Tuning a minibinder against a Myxococcus Knr4/Smi1-like protein

The target is a Knr4/Smi1-like domain-containing protein from Myxococcus.

Target sequence: MAKSRKSQTPAVEAFGNTWSDCAPALSGDLQSTESALGMKIPKELAKVFQVCAGGRPARNFYESRAHNIEVSVGYIFPLQKQGRRDDLATTYQRIRKHQPTFPEGLLPFAYDNGHANLLGVKVRTGEVVYWLHDDADEPLRLVASDLQAFLSGLTQSPF

Starting minibinder: DELTPEEKKQTTEALKKIYKKFKTVEELEKYLKEVEKMDISSATRESIKILTHLEILRRKRKNR

The two are predicted to dock like this:
Amino acid sequence: MAKSRKSQTPAVEAFGNTWSDCAPALSGDLQSTESALGMKIPKELAKVFQVCAGGRPARNFYESRAHNIEVSVGYIFPLQKQGRRDDLATTYQRIRKHQPTFPEGLLPFAYDNGHANLLGVKVRTGEVVYWLHDDADEPLRLVASDLQAFLSGLTQSPF
Amino acid sequence: DELTPEEKKQTTEALKKIYKKFKTVEELEKYLKEVEKMDISSATRESIKILTHLEILRRKRKNR
């Protein structure tokens, strides 16, 4: 008998993590999101969306001494709109409207846990960066060399 | 219990202003103790604690 709890989505085990509240992207969601953004989603990031879009990682903390950065991940953007206003396409349109200095070629994929700043992938290089729109001195911070390094580097919150 | 995205955004904006008033990590650590005593929801308290711990870490890394 299938589990019948309508209000709860089963956790997803992927990328060395446990993800709650996932709404995995379908092929149509990827295509419509690319059209709205005017950017192709890199293959590696598409896999993340297809597995754990919308998801909140249990191991949500990333730290890099080399880049002098700490990030607590909130959730991966859902691509499905279904009753949501935090889907990637809608979020990107809001960013473009309100943050005109948002870098070209940066594809956002997650909010931080404060829902203030964004994690993104530079589509040309594959680097993971943190966009701090209110930081006049250094609004774009390097986080990890690529998405795999970022995902595998997530640890349990030290707090 | 989790704050909505909009509630998290509002909390973060308020905390940015509060953190600017603290000059030392010790002041932020004292603030964490005060947050435990505040008359606020458990969801709000948890959000404030996480963000304050992150600010403490960022300041400690700046000072290394």
């Amino acid at each position: 008998m299938a589990k019948s709890r309508k209000s709860q989505t089963p956790a997803v085990e992927a990328f060395g993590n446990t993800w709650s509240d996932c709404a995995p992207a379908l092929s149509g969601d990827l295509q419509s999101t690319e059209s709205a953004l005017g950017m192709k989603i890199p293959k590696e990031l598409a896999k993340v969306f297809q597995v754990c879009a919308g998801g909140r990682p249990a191991r949500n903390f990333y730290e890099s001494r080399a880049h002098n950065i700490e990030v607590s991940v909130g959730y991966i953007f859902p691509l499905q709109k279904q009753g949501r206003r935090d889907d990637l396409a809608t979020t990107y349109q809001r960013i473009r409207k309100h943050q005109p200095t948002f870098p070209e070629g940066l594809l956002p994929f997650a909010y931080d846990n404060g829902h203030a700043n964004l994690l993104g992938v530079k589509v040309r290089t594959g680097e993971v960066v943190y966009w701090l729109h209110d930081d006049a001195d250094e609004p774009l911070r390097l986080v990890a060399s690529d998405l795999q390094a970022f995902l595998s580097g997530l640890t349990q919150s030290p707090f | 219990d989790e704050l909505t995205p909009e509630e998290k955004k509002q909390t973060t904006e308020a905390l940015k202003k509060i953190y600017k008033k603290f000059k030392t990590v010790e002041e932020l650590e004292k603030y964490l103790k005060e947050v435990e005593k505040m008359d606020i929801s458990s969801a709000t308290r948890e959000s404030i604690k996480i963000l304050t711990h992150l600010e403490i870490l960022r300041r400690k890394r700046k000072n290394r």

Every structure and every verdict on binding here is a prediction from a modeled interface, not a measurement.

The first design makes the substitution K62I in the binder's third helix, where Lys62 has no lasting contact with the target. It ranks worse, and the starting sequence remains the working design. The variant cannot be placed reliably on the target, and the contacts do not explain why.

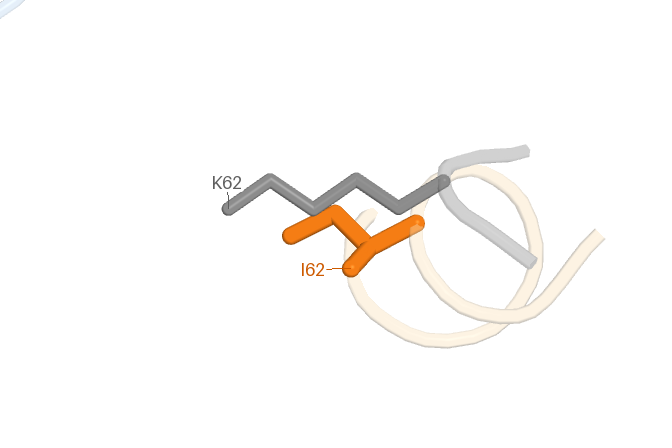
K62I, with no target residue near enough to draw; close-ups show old side chains in gray, new ones in orange and target residues in blue. The close-ups each come from a single predicted structure, whose polar contacts are dashed; some don't hold up in repeat predictions, and the text doesn't count them.

Next come R61Q and R64A together. The binder's Arg61 rests against the target's Asn68 and forms a salt bridge with Glu70, while Arg64, at the tail, holds no steady contact. The predicted effect is negative, and the binding position becomes uncertain. Glutamine cannot make a salt bridge, a plausible cost, though the two substitutions cannot be judged separately.

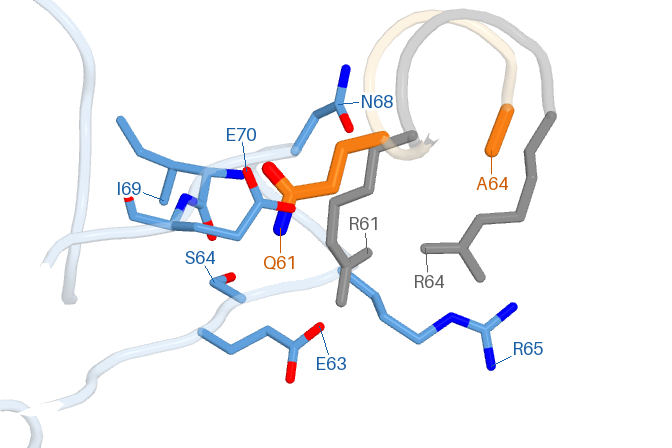
R61Q and R64A, overlaid on the earlier pose near target Arg65, Asn68 and Glu70.

Another design pairs L54Q with K62R. Leu54 in the third helix lies against the target's Ser72, and Lys62 has no regular partner. This pair is predicted to bind worse, with no dependable placement. A polar amide may be a poor replacement for leucine's hydrophobic surface, but K62R could also contribute.

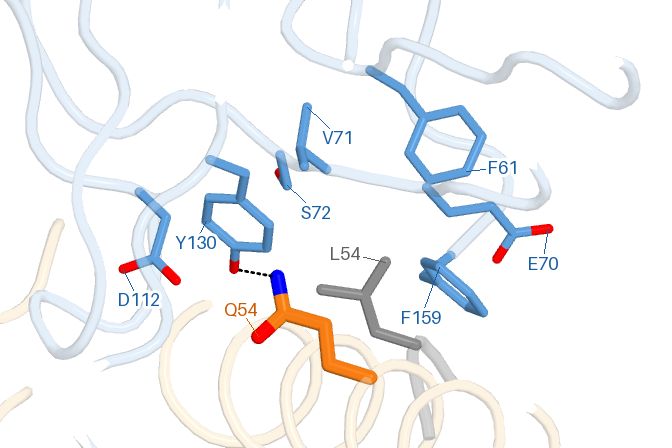
L54Q among target residues including Phe61, Ser72 and Phe159.

H53M changes the binder histidine that leans on Phe159, the target's last residue. The design ranks worse and has no well-defined pose. Methionine often suits an aromatic neighbor, so hydrophobicity alone appears not to be enough here.

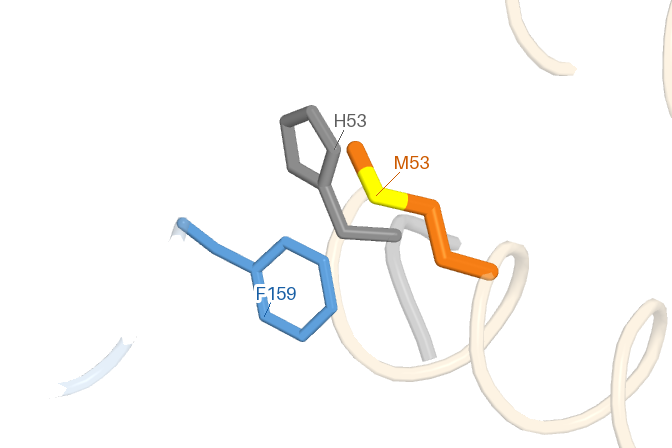
H53M beside target Phe159.

H53R puts arginine at the same site facing Phe159. The predicted effect is about neutral, so the working design stays as it is. Arg53 keeps the contact, as its flat, charged end is well suited to an aromatic ring. Elsewhere, the changes may cancel: the binder's Arg58 gains a hydrogen bond to the target's Glu70 backbone, while Lys8 loses its bond to the Asn113 backbone and Leu51 leaves Gly114.

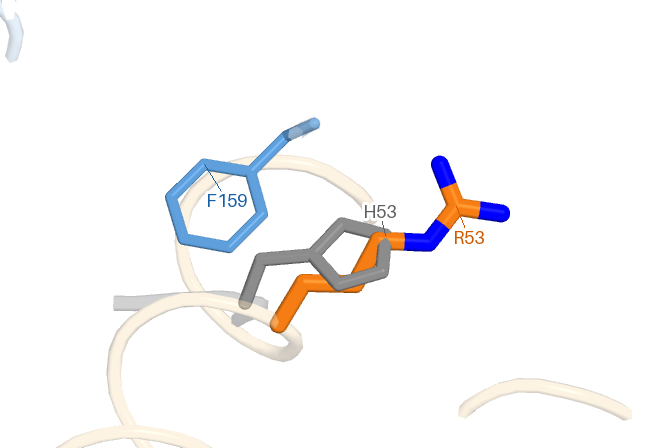
H53R beside target Phe159.

R61K swaps one positive side chain for another at the binder position that meets Asn68 and Glu70. It is predicted to bind worse, and the model cannot settle on a pose. Charge alone seems insufficient; arginine's reach and broad hydrogen-bonding head probably matter too.

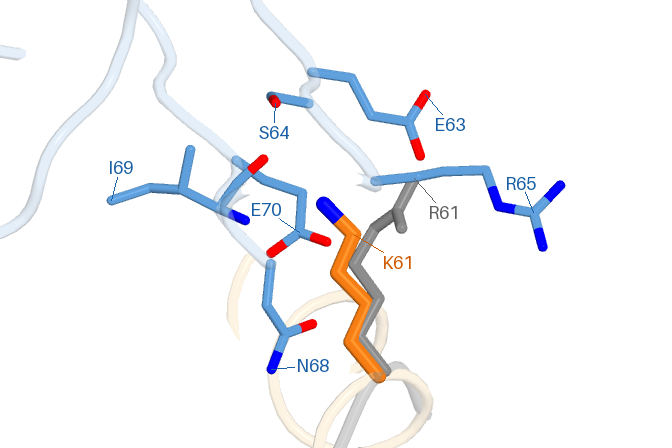
R61K, overlaid on the earlier pose near target Asn68 and Glu70.

In the first helix, K8W replaces a lysine that hydrogen-bonds to the target's Asn113, including its backbone, and touches His115. The result ranks worse, with its placement in doubt. Tryptophan is bulky and fairly rigid, and likely cannot follow this target loop as a slender lysine does.

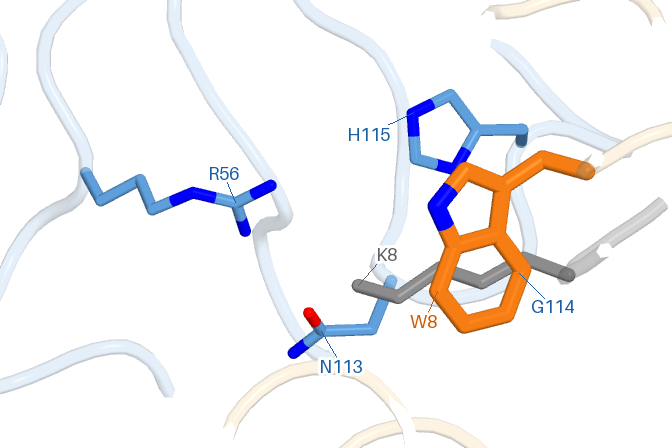
K8W near target Arg56, Asn113, Gly114 and His115.

P5G and R61G alter opposite ends of the binder, where Pro5 sits against the target's His115 and Arg61 engages Asn68 and Glu70. Their predicted effect is negative, and no convincing pose emerges. Glycine removes both side chains and tends to loosen helices, so either substitution could be responsible.

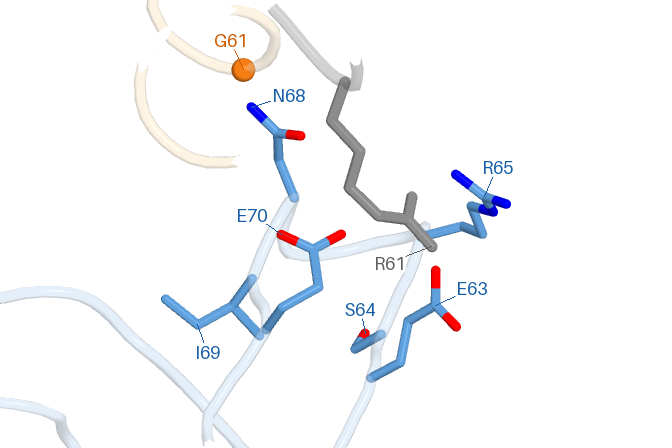
R61G near target Arg65, Asn68 and Glu70.

L51I rearranges the branching of a third-helix side chain that contacts the target's Gly114. It ranks better and becomes the working design. Ile51 still meets Gly114, while in the first helix Lys9 picks up the target's His115 and Thr12 lets go of Ala116. Glycine leaves the backbone exposed, and isoleucine's shape may fit it more snugly.

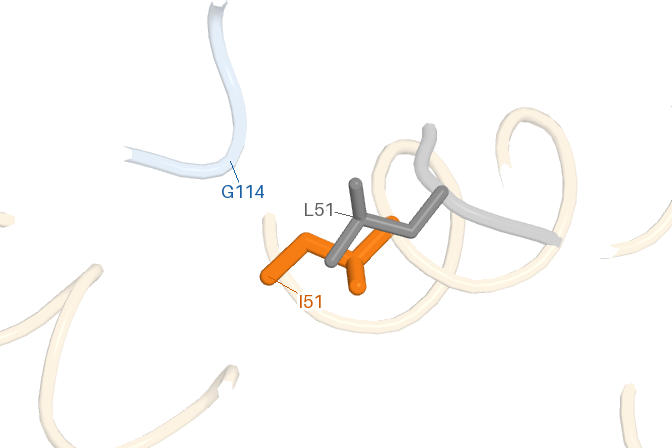
L51I against target Gly114.

H53R is now tried alongside Ile51, again replacing the histidine at the target's Phe159. This time the design is predicted to bind better, and it is carried forward. Arg53 stays on Phe159, but the binder shifts. Its Pro5 moves from the target's Tyr75 to Tyr111, Lys9 trades His115 for Ala116 and His133, and Lys8 gives up a hydrogen bond to Asn113. The benefit may come from this reseating, and it shows that a substitution's value can depend on its neighbors.

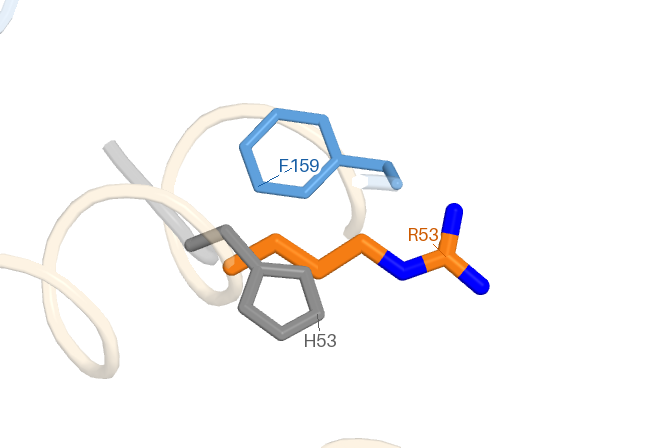
H53R, in the Ile51 background, beside target Phe159.

I50F enlarges a third-helix residue that rests on the target's Asn113. The design ranks far worse. Phe50 keeps Asn113 and reaches Ser72 and Phe159, and the binder's Leu54 gains the target's Phe61, yet Lys16 loses its packing against Asp134. The ring may wedge the binder out of its preferred position, despite the added contacts.

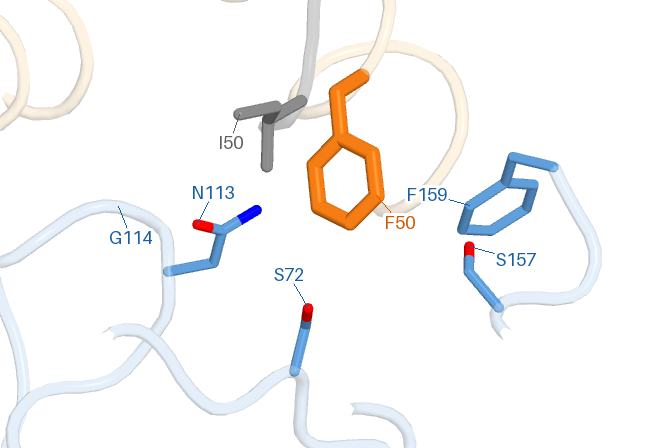
I50F among target Ser72, Asn113, Gly114 and Phe159.

R61E reverses the charge of the binder arginine, which now hydrogen-bonds to Asn68 as well as pairing with Glu70. The predicted effect is strongly negative, and the pose is unresolved. Glutamate would face the target's acidic Glu70 with Glu63 nearby, so repulsion probably compounds the loss of arginine.

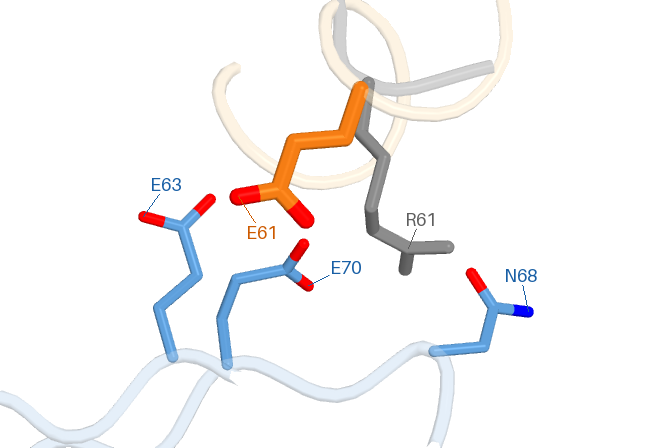
R61E, overlaid on the earlier pose near target Glu63, Asn68 and Glu70.

I48A trims a third-helix residue with no persistent target contact. It is predicted to bind much worse. Ala48 has no partner on the target either, but the binder's Lys9 loses Ala116, Lys16 loses its packing with Asp134, and Arg61 drops a hydrogen bond to Asn68 while gaining a salt bridge to Glu63. These scattered changes suggest that Ile48 helps hold the binder's helices in place.

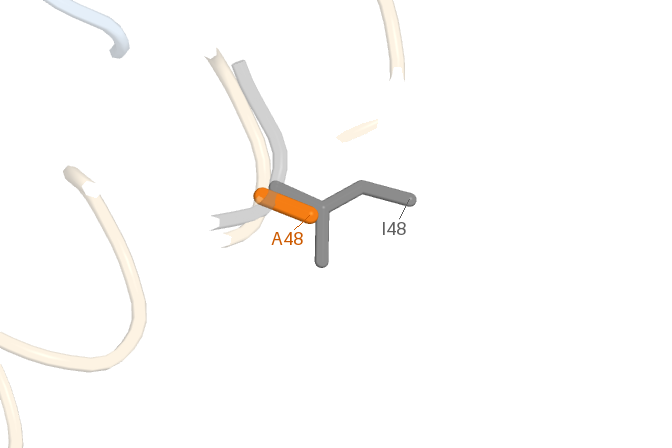
I48A, with no target residue close enough to appear.

S47Q lengthens a binder serine that only grazes the target's Gly114. This design ranks far worse. Gln47 merely brushes Asn113 and Gly114, while Lys9 and Lys16 lose their packing against Ala116 and Asp134. The binder's Glu13 also ends up near the like-charged Asp134. Glutamine may be too long for this spot, disturbing the first helix.

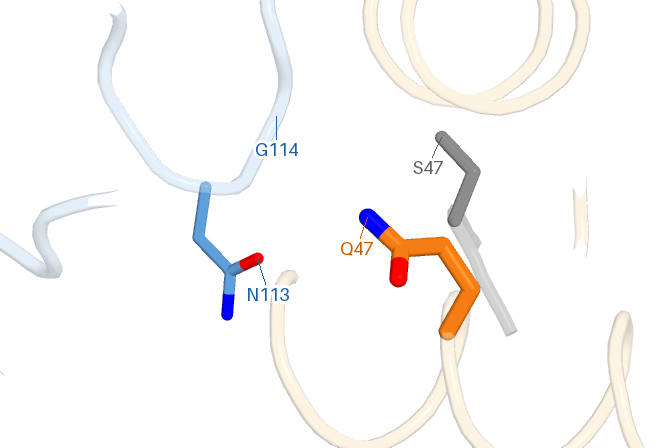
S47Q near target Asn113 and Gly114.

E13T and S47N arrive together. The binder's Glu13 lightly touches the target's His133 and Asp134, and Ser47 skims Gly114. The predicted effect is positive, and both join the working design. Asn47, shorter than glutamine, hydrogen-bonds to the Gly114 backbone. Thr13 remains at the fringe but removes a negative charge near Asp134. Either could help, and neither is tested alone.

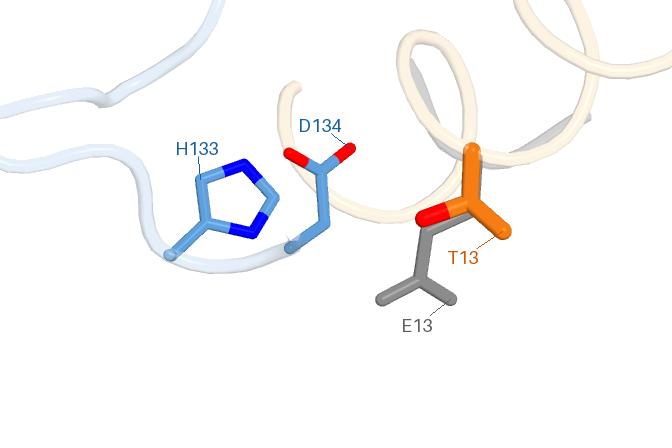
E13T near target His133 and Asp134.

K8F places an aromatic ring where the binder's Lys8 now lies along the target's Gly114. It ranks far worse, with no trustworthy pose, and is not kept. As with tryptophan, a stiff ring seems ill suited to this loop.

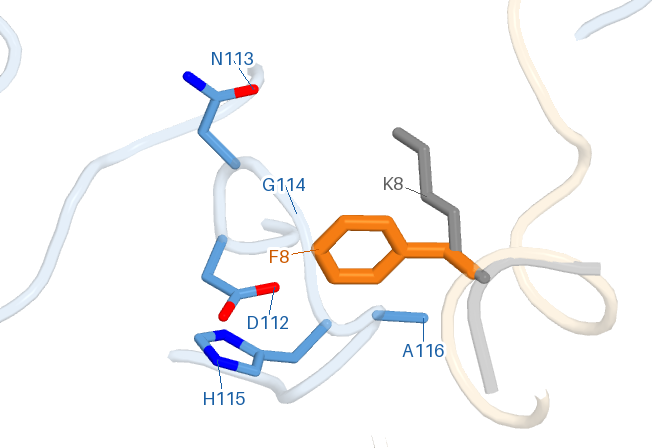
K8F, overlaid on the earlier pose near target Asn113, Gly114 and His115.

The best design carries E13T, S47N, L51I and H53R. It ranks far better than the start, and its interface is predicted with confidence.

Final minibinder: DELTPEEKKQTTTALKKIYKKFKTVEELEKYLKEVEKMDISSATRENIKIITRLEILRRKRKNR

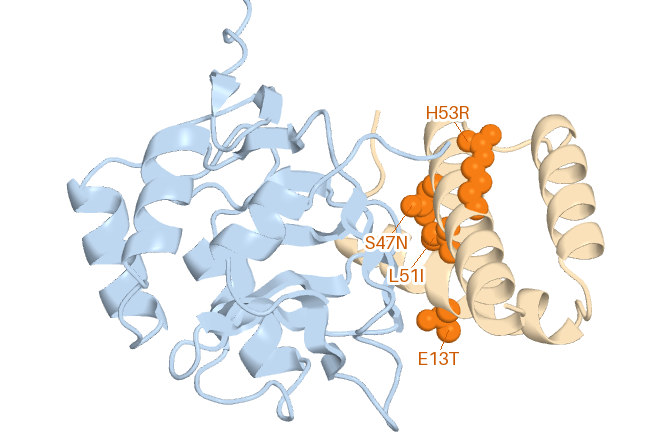
The final complex, with the target in pale blue, the binder in pale orange and the changed side chains as orange spheres.

The predictions favor a close fit around the target's loop from Asn113 to Ala116. On the binder, that means branched aliphatic side chains at 50 and 51, a slender lysine at 8, and Lys9 and Thr12 alongside. Asparagine at 47, which bonds to the loop's backbone, is favored together with threonine at 13. Nearby, the target's Phe159 is covered by Arg53, Leu54 and Leu57, with the leucines also reaching Ser72 and Phe61.

Complementary charges complete the modeled interface. Binder position 61 calls for arginine to engage the target's Asn68 and Glu70, while the binder's Lys16, Glu2 and Glu6 pair with Asp134, Arg56 and Arg94, respectively. The predictions argue against aromatic rings at 8 or 50, glutamine at 47, methionine at 53, and lysine or especially glutamate at 61. They also favor keeping Ile48 and Lys62, even though neither holds on to the target directly.